# Redesigning a minibinder against protease inhibitor Inh

The target is protease inhibitor Inh from Terriglobia, possibly a single domain of it: MKTALTLFAITVLPAAAADISGSWKLDGHLENVQIHRVCTLQQTDHKLSGKCKNATDEVVLAGEVDGNNVVWKYEVTYDGSKLTLTFNGTLESATVKGSIETPGAKGDFTATKQ

The starting binder has 80 residues: SFIQLAAIAMAAGATEEEEEEYFREARRRFSESEMQEIIRALEERKREEKNPQYRGLIQLMINFLNNAIRRGREEEEEEQ

A model of the two together, with the target as the first chain:
Amino acid sequence: MKTALTLFAITVLPAAAADISGSWKLDGHLENVQIHRVCTLQQTDHKLSGKCKNATDEVVLAGEVDGNNVVWKYEVTYDGSKLTLTFNGTLESATVKGSIETPGAKGDFTATKQ
Amino acid sequence: SFIQLAAIAMAAGATEEEEEEYFREARRRFSESEMQEIIRALEERKREEKNPQYRGLIQLMINFLNNAIRRGREEEEEEQ
């Protein structure tokens, strides 16, 4: 009977990837170095893109979303040299929490949807 | 290390006031000739480093020290 198969397909639809699109306040630290930015994110399927800004600059964000797991990176620059910050977090409601990694330092972050 | 952390802070978005404090602290800890010796050692480490991310960190540390030296020289010239 086709109705039973239809109900099964509806009940097992892959959950939509967490919808992380929007504006987020990013607060974190690497050791004792504070990080504060506002990030505007766009999610398409499992891909994440966007920009993050603070008082002095703006950086390009790229990453991936897999269920509630969110990973992104952006580069920061000082005097022509670059460093990549990698954010690995878990989405719960309107908050993403996780870790920051870069060569030479580790830390934690919280991003809150605005 | 102080140099590593200061370099990361510069890249991560230190304010102008925070930058000046890091430069002052560098000049408190090291003479110009000591900073030049550290730079030479870092340049050698950078040439040996295969990982581009860690080479980038080493270059940030070199840039921080060069700027600390440059600012110290500029301050001495203004006092003359």

The site spans target strands and loops, with nonpolar surface at Val33, Val76, Leu83 and Pro103, and hydrogen-bonding groups at Tyr78, Asp79, Ser81 and Thr84. The binder meets it with its first and fourth helices.

All structures and outcomes here are computed, with binding judged from modelled interfaces rather than measured. Each trial makes replacements in the best design so far.

## Trial 1: alanine 9 to glutamate, methionine 10 to phenylalanine, leucine 57 to isoleucine, phenylalanine 64 to tyrosine

After these replacements, how well does the binder bind?

Result: Probably far less well than before. Glu9 gains hydrogen bonds to target Glu31 and Asn32, but brings its negative charge close to Glu31's. Repulsion may contribute, as may hydrogen bonds lost to target Gly104 and Thr84.

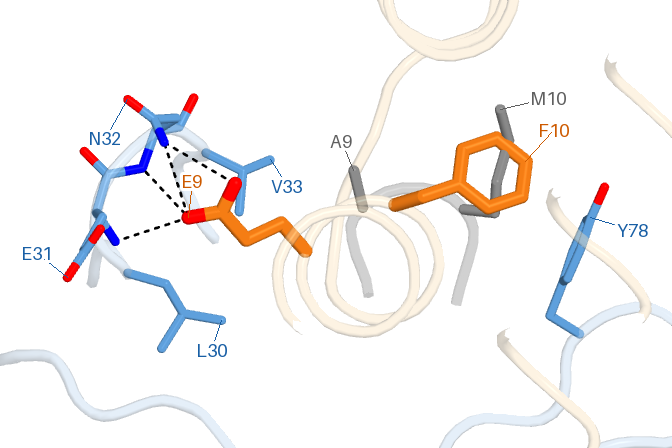
Alanine 9 to glutamate and methionine 10 to phenylalanine near target Glu31 and Tyr78, with old side chains gray, new ones orange and target residues blue. Throughout, dashed lines are the polar contacts of just the one model drawn; a bond that most other predictions lack is treated as absent in the text.

## Trial 2: leucine 5 to lysine, asparagine 63 to serine

Would you expect this pair to help the binder engage the target?

Result: No, predicted engagement seems unaffected. Lys5 largely leaves target Glu31 and Val33. Ser63 stays against target Tyr78 and Asp79 without asparagine's hydrogen bonds. The contacts don't explain why these losses cost so little. The starting design stays.

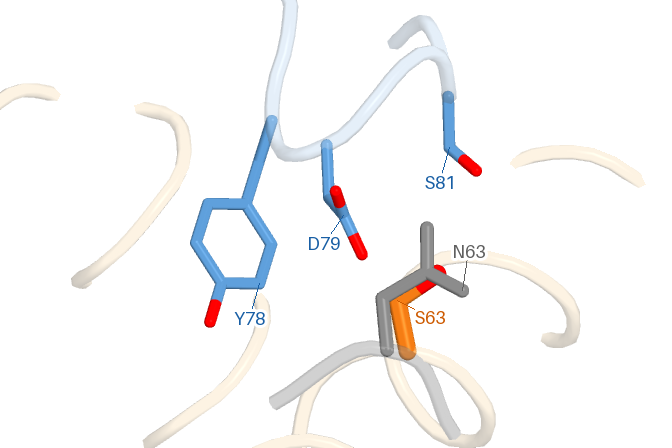
Asparagine 63 to serine beside target Tyr78, Asp79 and Ser81.

## Trial 3: tyrosine 54 to aspartate

Is this variant a stronger binder than the best design so far, or a weaker one?

Result: A weaker one, by prediction. Tyrosine's ring rests on target Pro103, which the short, charged aspartate hardly reaches. Aromatic rings pair well with proline, so that loss probably matters.

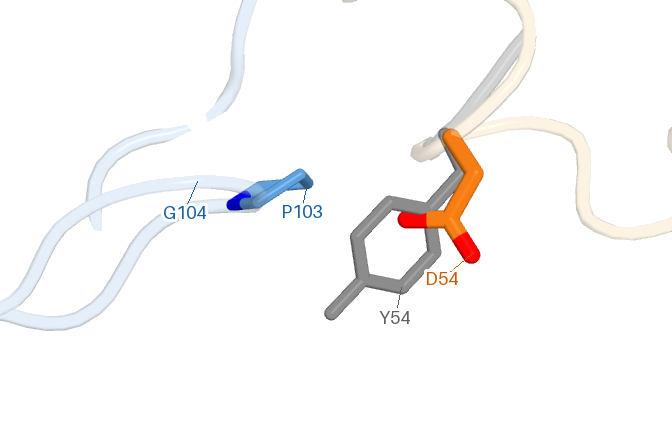
Tyrosine 54 to aspartate near target Pro103 and Gly104.

## Trial 4: tyrosine 54 to tryptophan

Does this replacement affect binding?

Result: It seems to: predicted binding improves. Trp54 keeps the contact with target Pro103 and extends to Gly104, suggesting that a broader ring covers this loop better. It is carried forward.

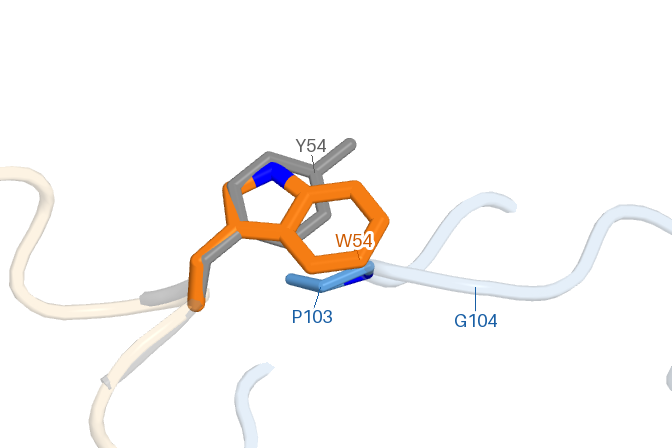
Tyrosine 54 to tryptophan near target Pro103 and Gly104.

## Trial 5: glutamate 20 to arginine, leucine 60 to methionine

Is this variant a poorer binder than the best design so far?

Result: No, it is predicted to be better. Flexible Met60 retains target Tyr78, Ser81 and Leu83 and adds Thr77 and Lys82, while binder Ile8 loses target Leu83. Arg20 makes no lasting contact, but neither replacement is tested alone. Both are kept.

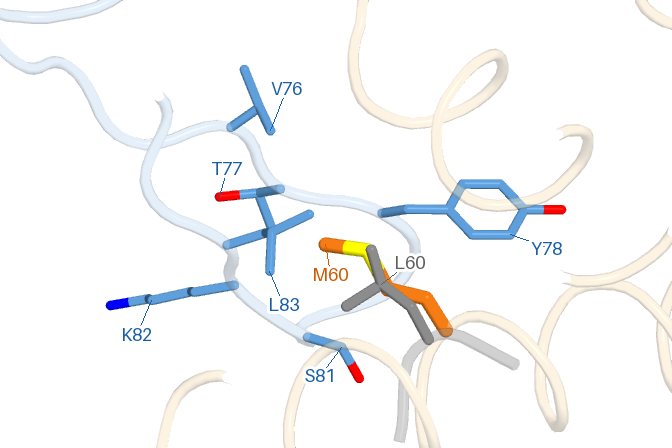
Leucine 60 to methionine among target Thr77, Tyr78, Lys82 and Leu83.

## Trial 6: methionine 10 to asparagine, glycine 13 to arginine

How well does the binder bind with this pair?

Result: Probably much less well. Asn10 still meets target Tyr78, and Arg13, like glycine, only grazes target Asn54 and Thr56. Binder Asn67 loses its hydrogen bond to target Asp79. Asparagine may cover the tyrosine ring poorly, or the binder's loop may need glycine's flexibility.

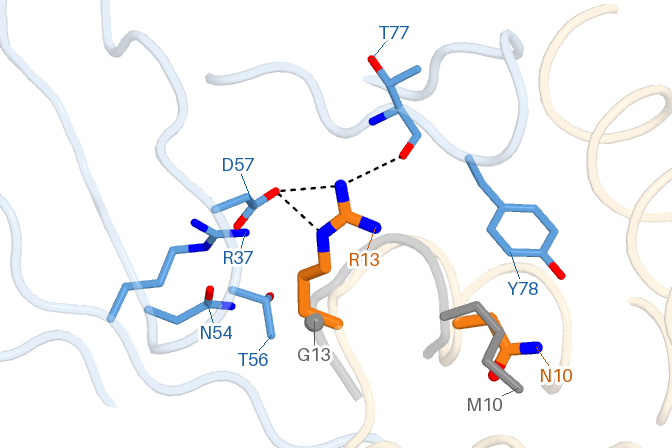
Glycine 13 to arginine and methionine 10 to asparagine near target Asn54, Thr56 and Tyr78.

## Trial 7: alanine 11 to valine, glutamine 53 to glutamate

Should these replacements help the binder engage?

Result: No, they are expected to hinder it greatly. Ala11 previously touches target Val76, and Gln53 hydrogen-bonds to target Thr84. The variant cannot be placed reliably, so crowding by valine and the loss of glutamine's donor group are only possible explanations.

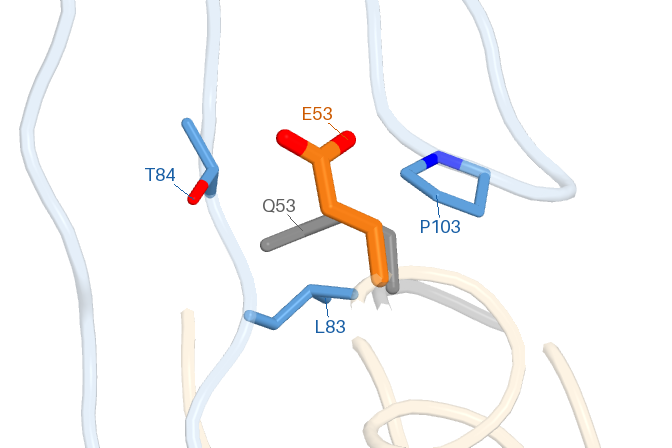
Glutamine 53 to glutamate with target Leu83, Thr84 and Pro103.

## Trial 8: methionine 10 to tryptophan, glycine 13 to histidine, tryptophan 54 to isoleucine, phenylalanine 64 to leucine

Which better describes this variant, stronger or weaker?

Result: Far weaker in the prediction, with no dependable bound arrangement. It removes the ring covering target Pro103 and Gly104 and adds bulk beside target Tyr78, but the effects cannot be separated.

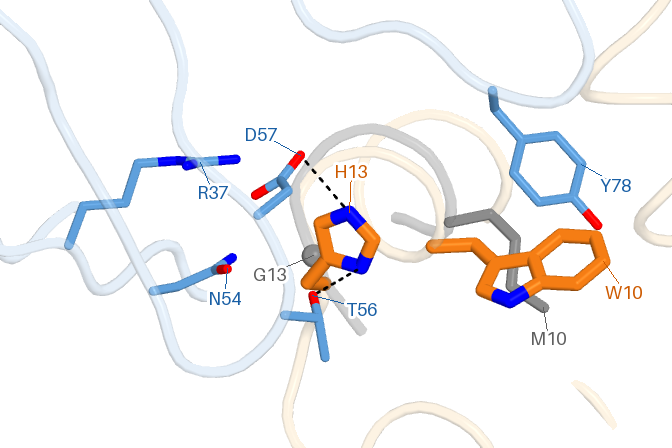
Glycine 13 to histidine and methionine 10 to tryptophan with target Asn54, Thr56 and Tyr78.

## Trial 9: leucine 5 to glutamine, leucine 57 to aspartate

Does this pair change how the binder binds?

Result: It seems to: predicted binding weakens sharply. Beforehand, Leu5 touches target Glu31, and Leu57 lies against target Leu83 and Pro103. A charge on that nonpolar patch is plausibly costly, though the new contacts are uncertain.

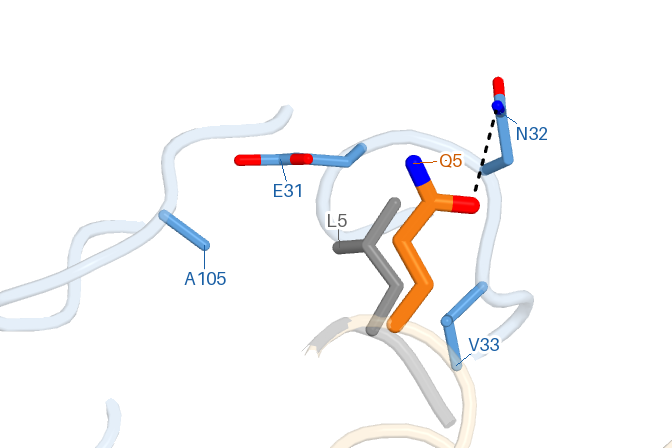
Leucine 5 to glutamine with target Glu31 and Val33.

## Trial 10: glutamine 4 to leucine, glycine 56 to serine, leucine 57 to phenylalanine, phenylalanine 64 to threonine

Do these replacements make a poorer binder?

Result: Yes, a far poorer one as modelled. Ser56 gains a hydrogen bond to the backbone of target Lys82, but Leu4 cannot keep glutamine's bond to target Gly104, and binder Gln53 loses target Thr84. Phe57 keeps leucine's partners, although its bulk might shift the helix.

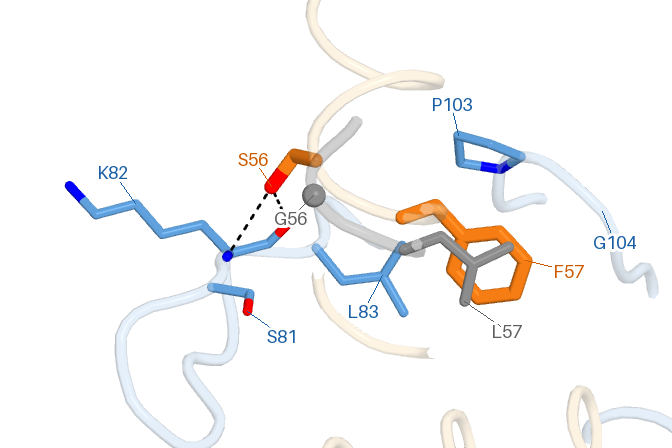
Leucine 57 to phenylalanine and glycine 56 to serine near target Lys82, Leu83 and Pro103.

## Trial 11: glutamine 59 to leucine, phenylalanine 64 to leucine

With both leucines in place, how well does the binder bind?

Result: Probably far less well. Leu59 still touches target Ser81, and Leu64 makes fuller contact with target Tyr78 than phenylalanine does. These contacts don't explain the drop.

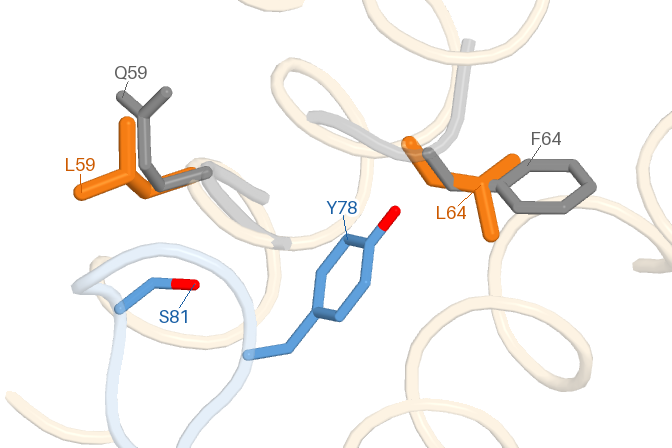
Glutamine 59 to leucine and phenylalanine 64 to leucine beside target Tyr78 and Ser81.

## Trial 12: glutamine 4 to aspartate, alanine 11 to leucine, glutamine 59 to asparagine, asparagine 67 to isoleucine

Would you expect this set to help engagement?

Result: No, predicted engagement suffers badly, and no trustworthy complex emerges. Isoleucine cannot reproduce Asn67's hydrogen bonds to target Tyr78 and Asp79, and Leu11 may crowd target Val76. No single cause is isolated.

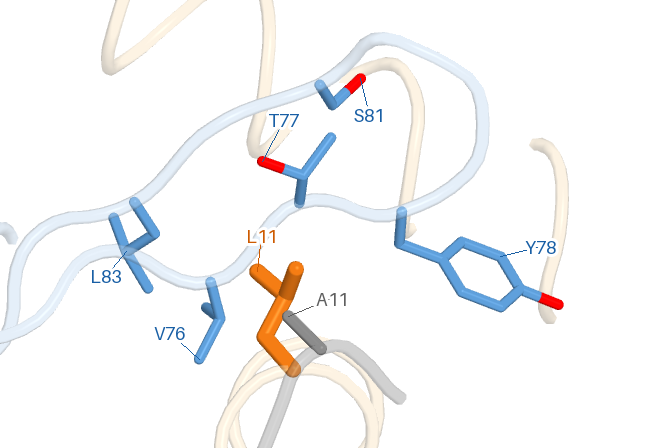
Alanine 11 to leucine with target Val76, Tyr78 and Leu83.

## Trial 13: glutamate 21 to arginine

Does this charge reversal give a stronger binder or a weaker one?

Result: Neither; it is predicted to bind equivalently. Position 21, on the binder's second helix, makes no sustained target contact with either side chain. Glutamate stays.

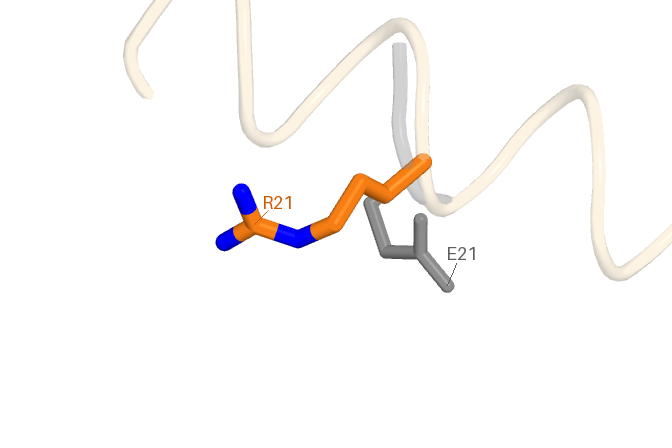
Glutamate 21 to arginine, with no target residue close enough to draw.

## Trial 14: alanine 11 to phenylalanine

Does this replacement affect binding?

Result: Apparently so: computed binding weakens greatly. Phe11 reaches beyond target Val76 to Tyr78, Ser81, Lys82 and Leu83, while binder Met60 loses target Thr77 and Lys82. The ring probably intrudes on occupied space, so touching more residues need not mean fitting better.

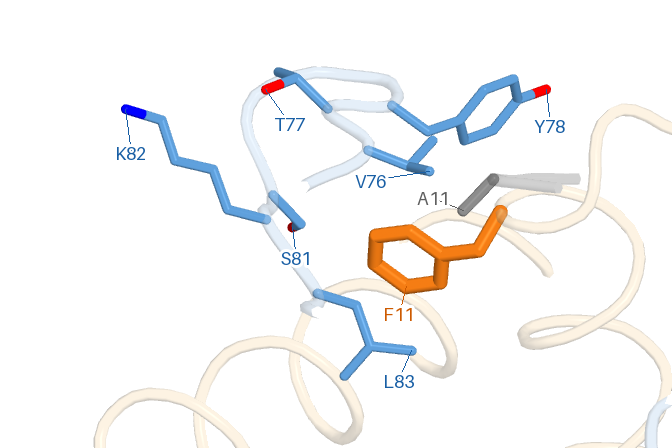
Alanine 11 to phenylalanine among target Val76, Tyr78 and Leu83.

## Trial 15: asparagine 67 to histidine

Is this variant a poorer binder?

Result: Yes, it is predicted to be poorer. Asn67 hydrogen-bonds to target Tyr78 and Asp79. Histidine touches both but bonds only to Asp79, suggesting that the smaller amide has the better geometry.

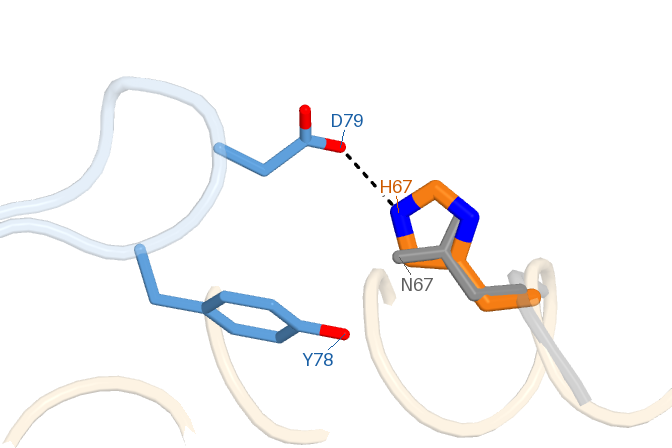
Asparagine 67 to histidine beside target Tyr78 and Asp79.

## Trial 16: arginine 27 to asparagine, phenylalanine 30 to tyrosine, proline 52 to glutamate, methionine 60 to isoleucine

After these replacements, how well does the binder bind?

Result: Probably better than before. Ile60 keeps only target Tyr78 and Ser81 from methionine's wider reach, and the other positions make no persistent contact. The contacts don't explain the gain, which might arise within the binder's own fold. All four are carried forward.

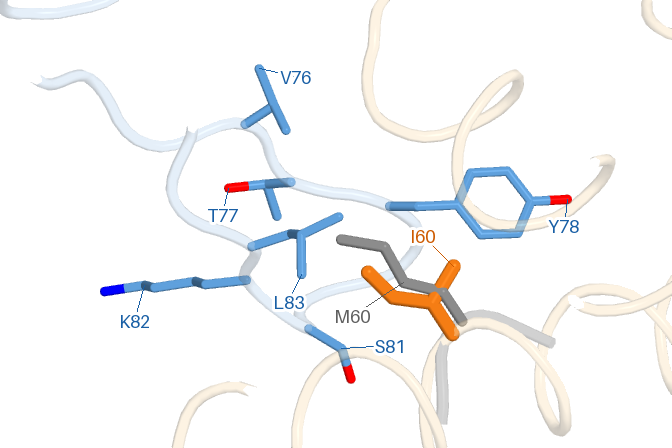
Methionine 60 to isoleucine near target Tyr78, Ser81 and Leu83.

## Trial 17: alanine 11 to glycine

Would you expect glycine to help the binder engage?

Result: No, it is predicted to hinder engagement. Without alanine's methyl group, position 11 only skims target Val76, and contacts shift elsewhere. Glycine may leave a gap and loosen the helix.

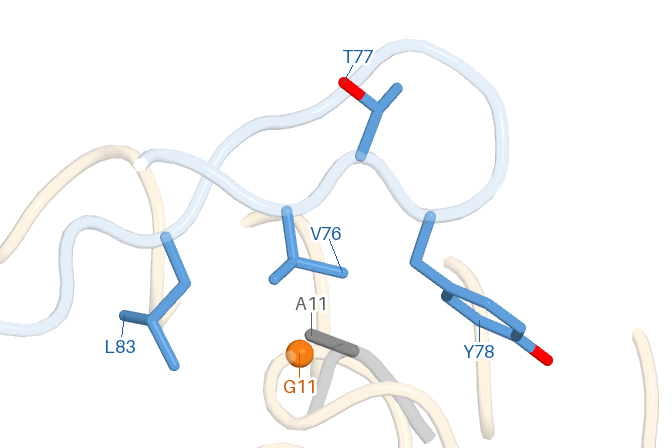
Alanine 11 to glycine near target Val76 and Leu83.

## Trial 18: alanine 11 to lysine, isoleucine 60 to methionine, asparagine 63 to proline, asparagine 67 to glutamine

Is this variant stronger or weaker than the best design so far?

Result: Much weaker by prediction, and its placement is uncertain. Lysine puts a long, charged chain where alanine meets target Val76, while proline may disrupt the helix facing target Tyr78 and Asp79. Either could contribute.

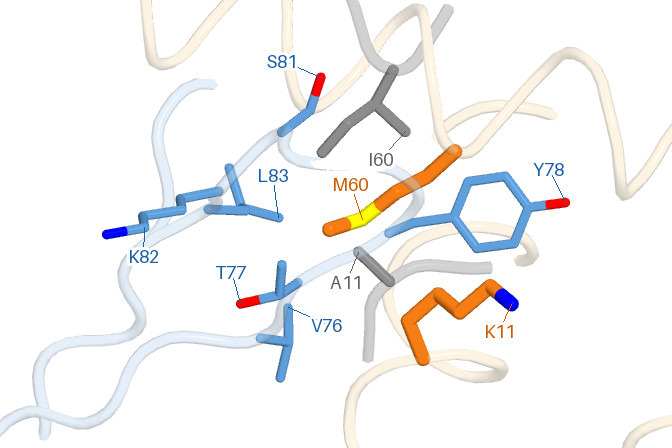
Isoleucine 60 to methionine and alanine 11 to lysine with target Val76, Tyr78 and Ser81.

## Trial 19: methionine 10 to tryptophan, alanine 11 to proline, isoleucine 60 to glutamate, asparagine 63 to arginine

Does this set affect binding?

Result: It seems to: predicted binding falls steeply, with no convincing fit. Proline may distort the first helix, and the other replacements all alter residues that touch target Tyr78.

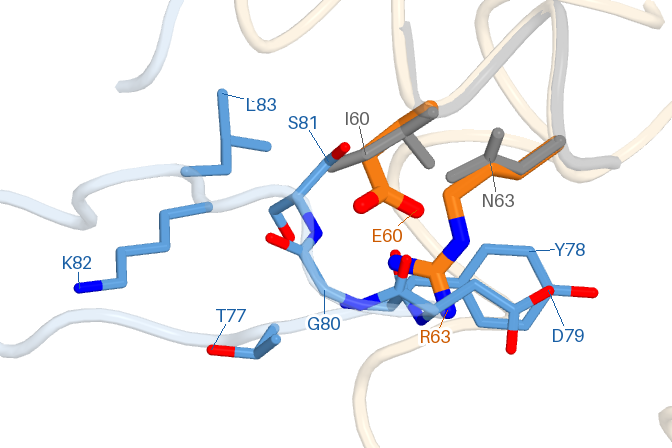
Isoleucine 60 to glutamate and asparagine 63 to arginine, laid onto the earlier design's pose near target Tyr78, Asp79 and Ser81.

## The final design

The best design overall comes from trial 16: SFIQLAAIAMAAGATEEEEREYFREANRRYSESEMQEIIRALEERKREEKNEQWRGLIQIMINFLNNAIRRGREEEEEEQ

It carries Arg20, Asn27, Tyr30, Glu52, Trp54 and Ile60. Its interface is confidently modelled, and it is predicted to bind far better than the start.

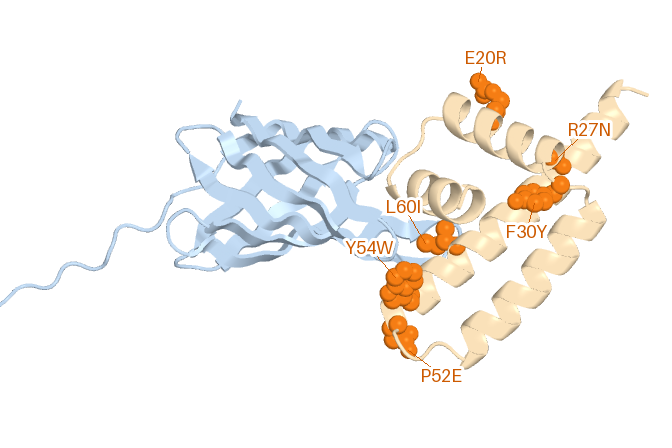
The final complex, with the target pale blue, the binder pale orange and side chains that differ from the start as orange spheres.

## What this target wants

The predictions favor a broad aromatic at binder position 54, over target Pro103 and Gly104. Against target Val76 they favor alanine at binder position 11, where both glycine and phenylalanine fare worse. Binder Asn67 is preferred to histidine for bridging target Tyr78 and Asp79.

Evidence from combined replacements is less direct. It favors nonpolar side chains at binder positions 10, 57 and 60 (methionine, leucine, and isoleucine or methionine, respectively) and keeping the hydrogen bonds of binder Gln4 and Gln53. Binder Leu5 and Asn63 appear more tolerant.

The predictions argue against bulk at binder position 11, aspartate facing target Pro103 and, more tentatively, negative charge near target Glu31 or proline within the contacting stretches of helix.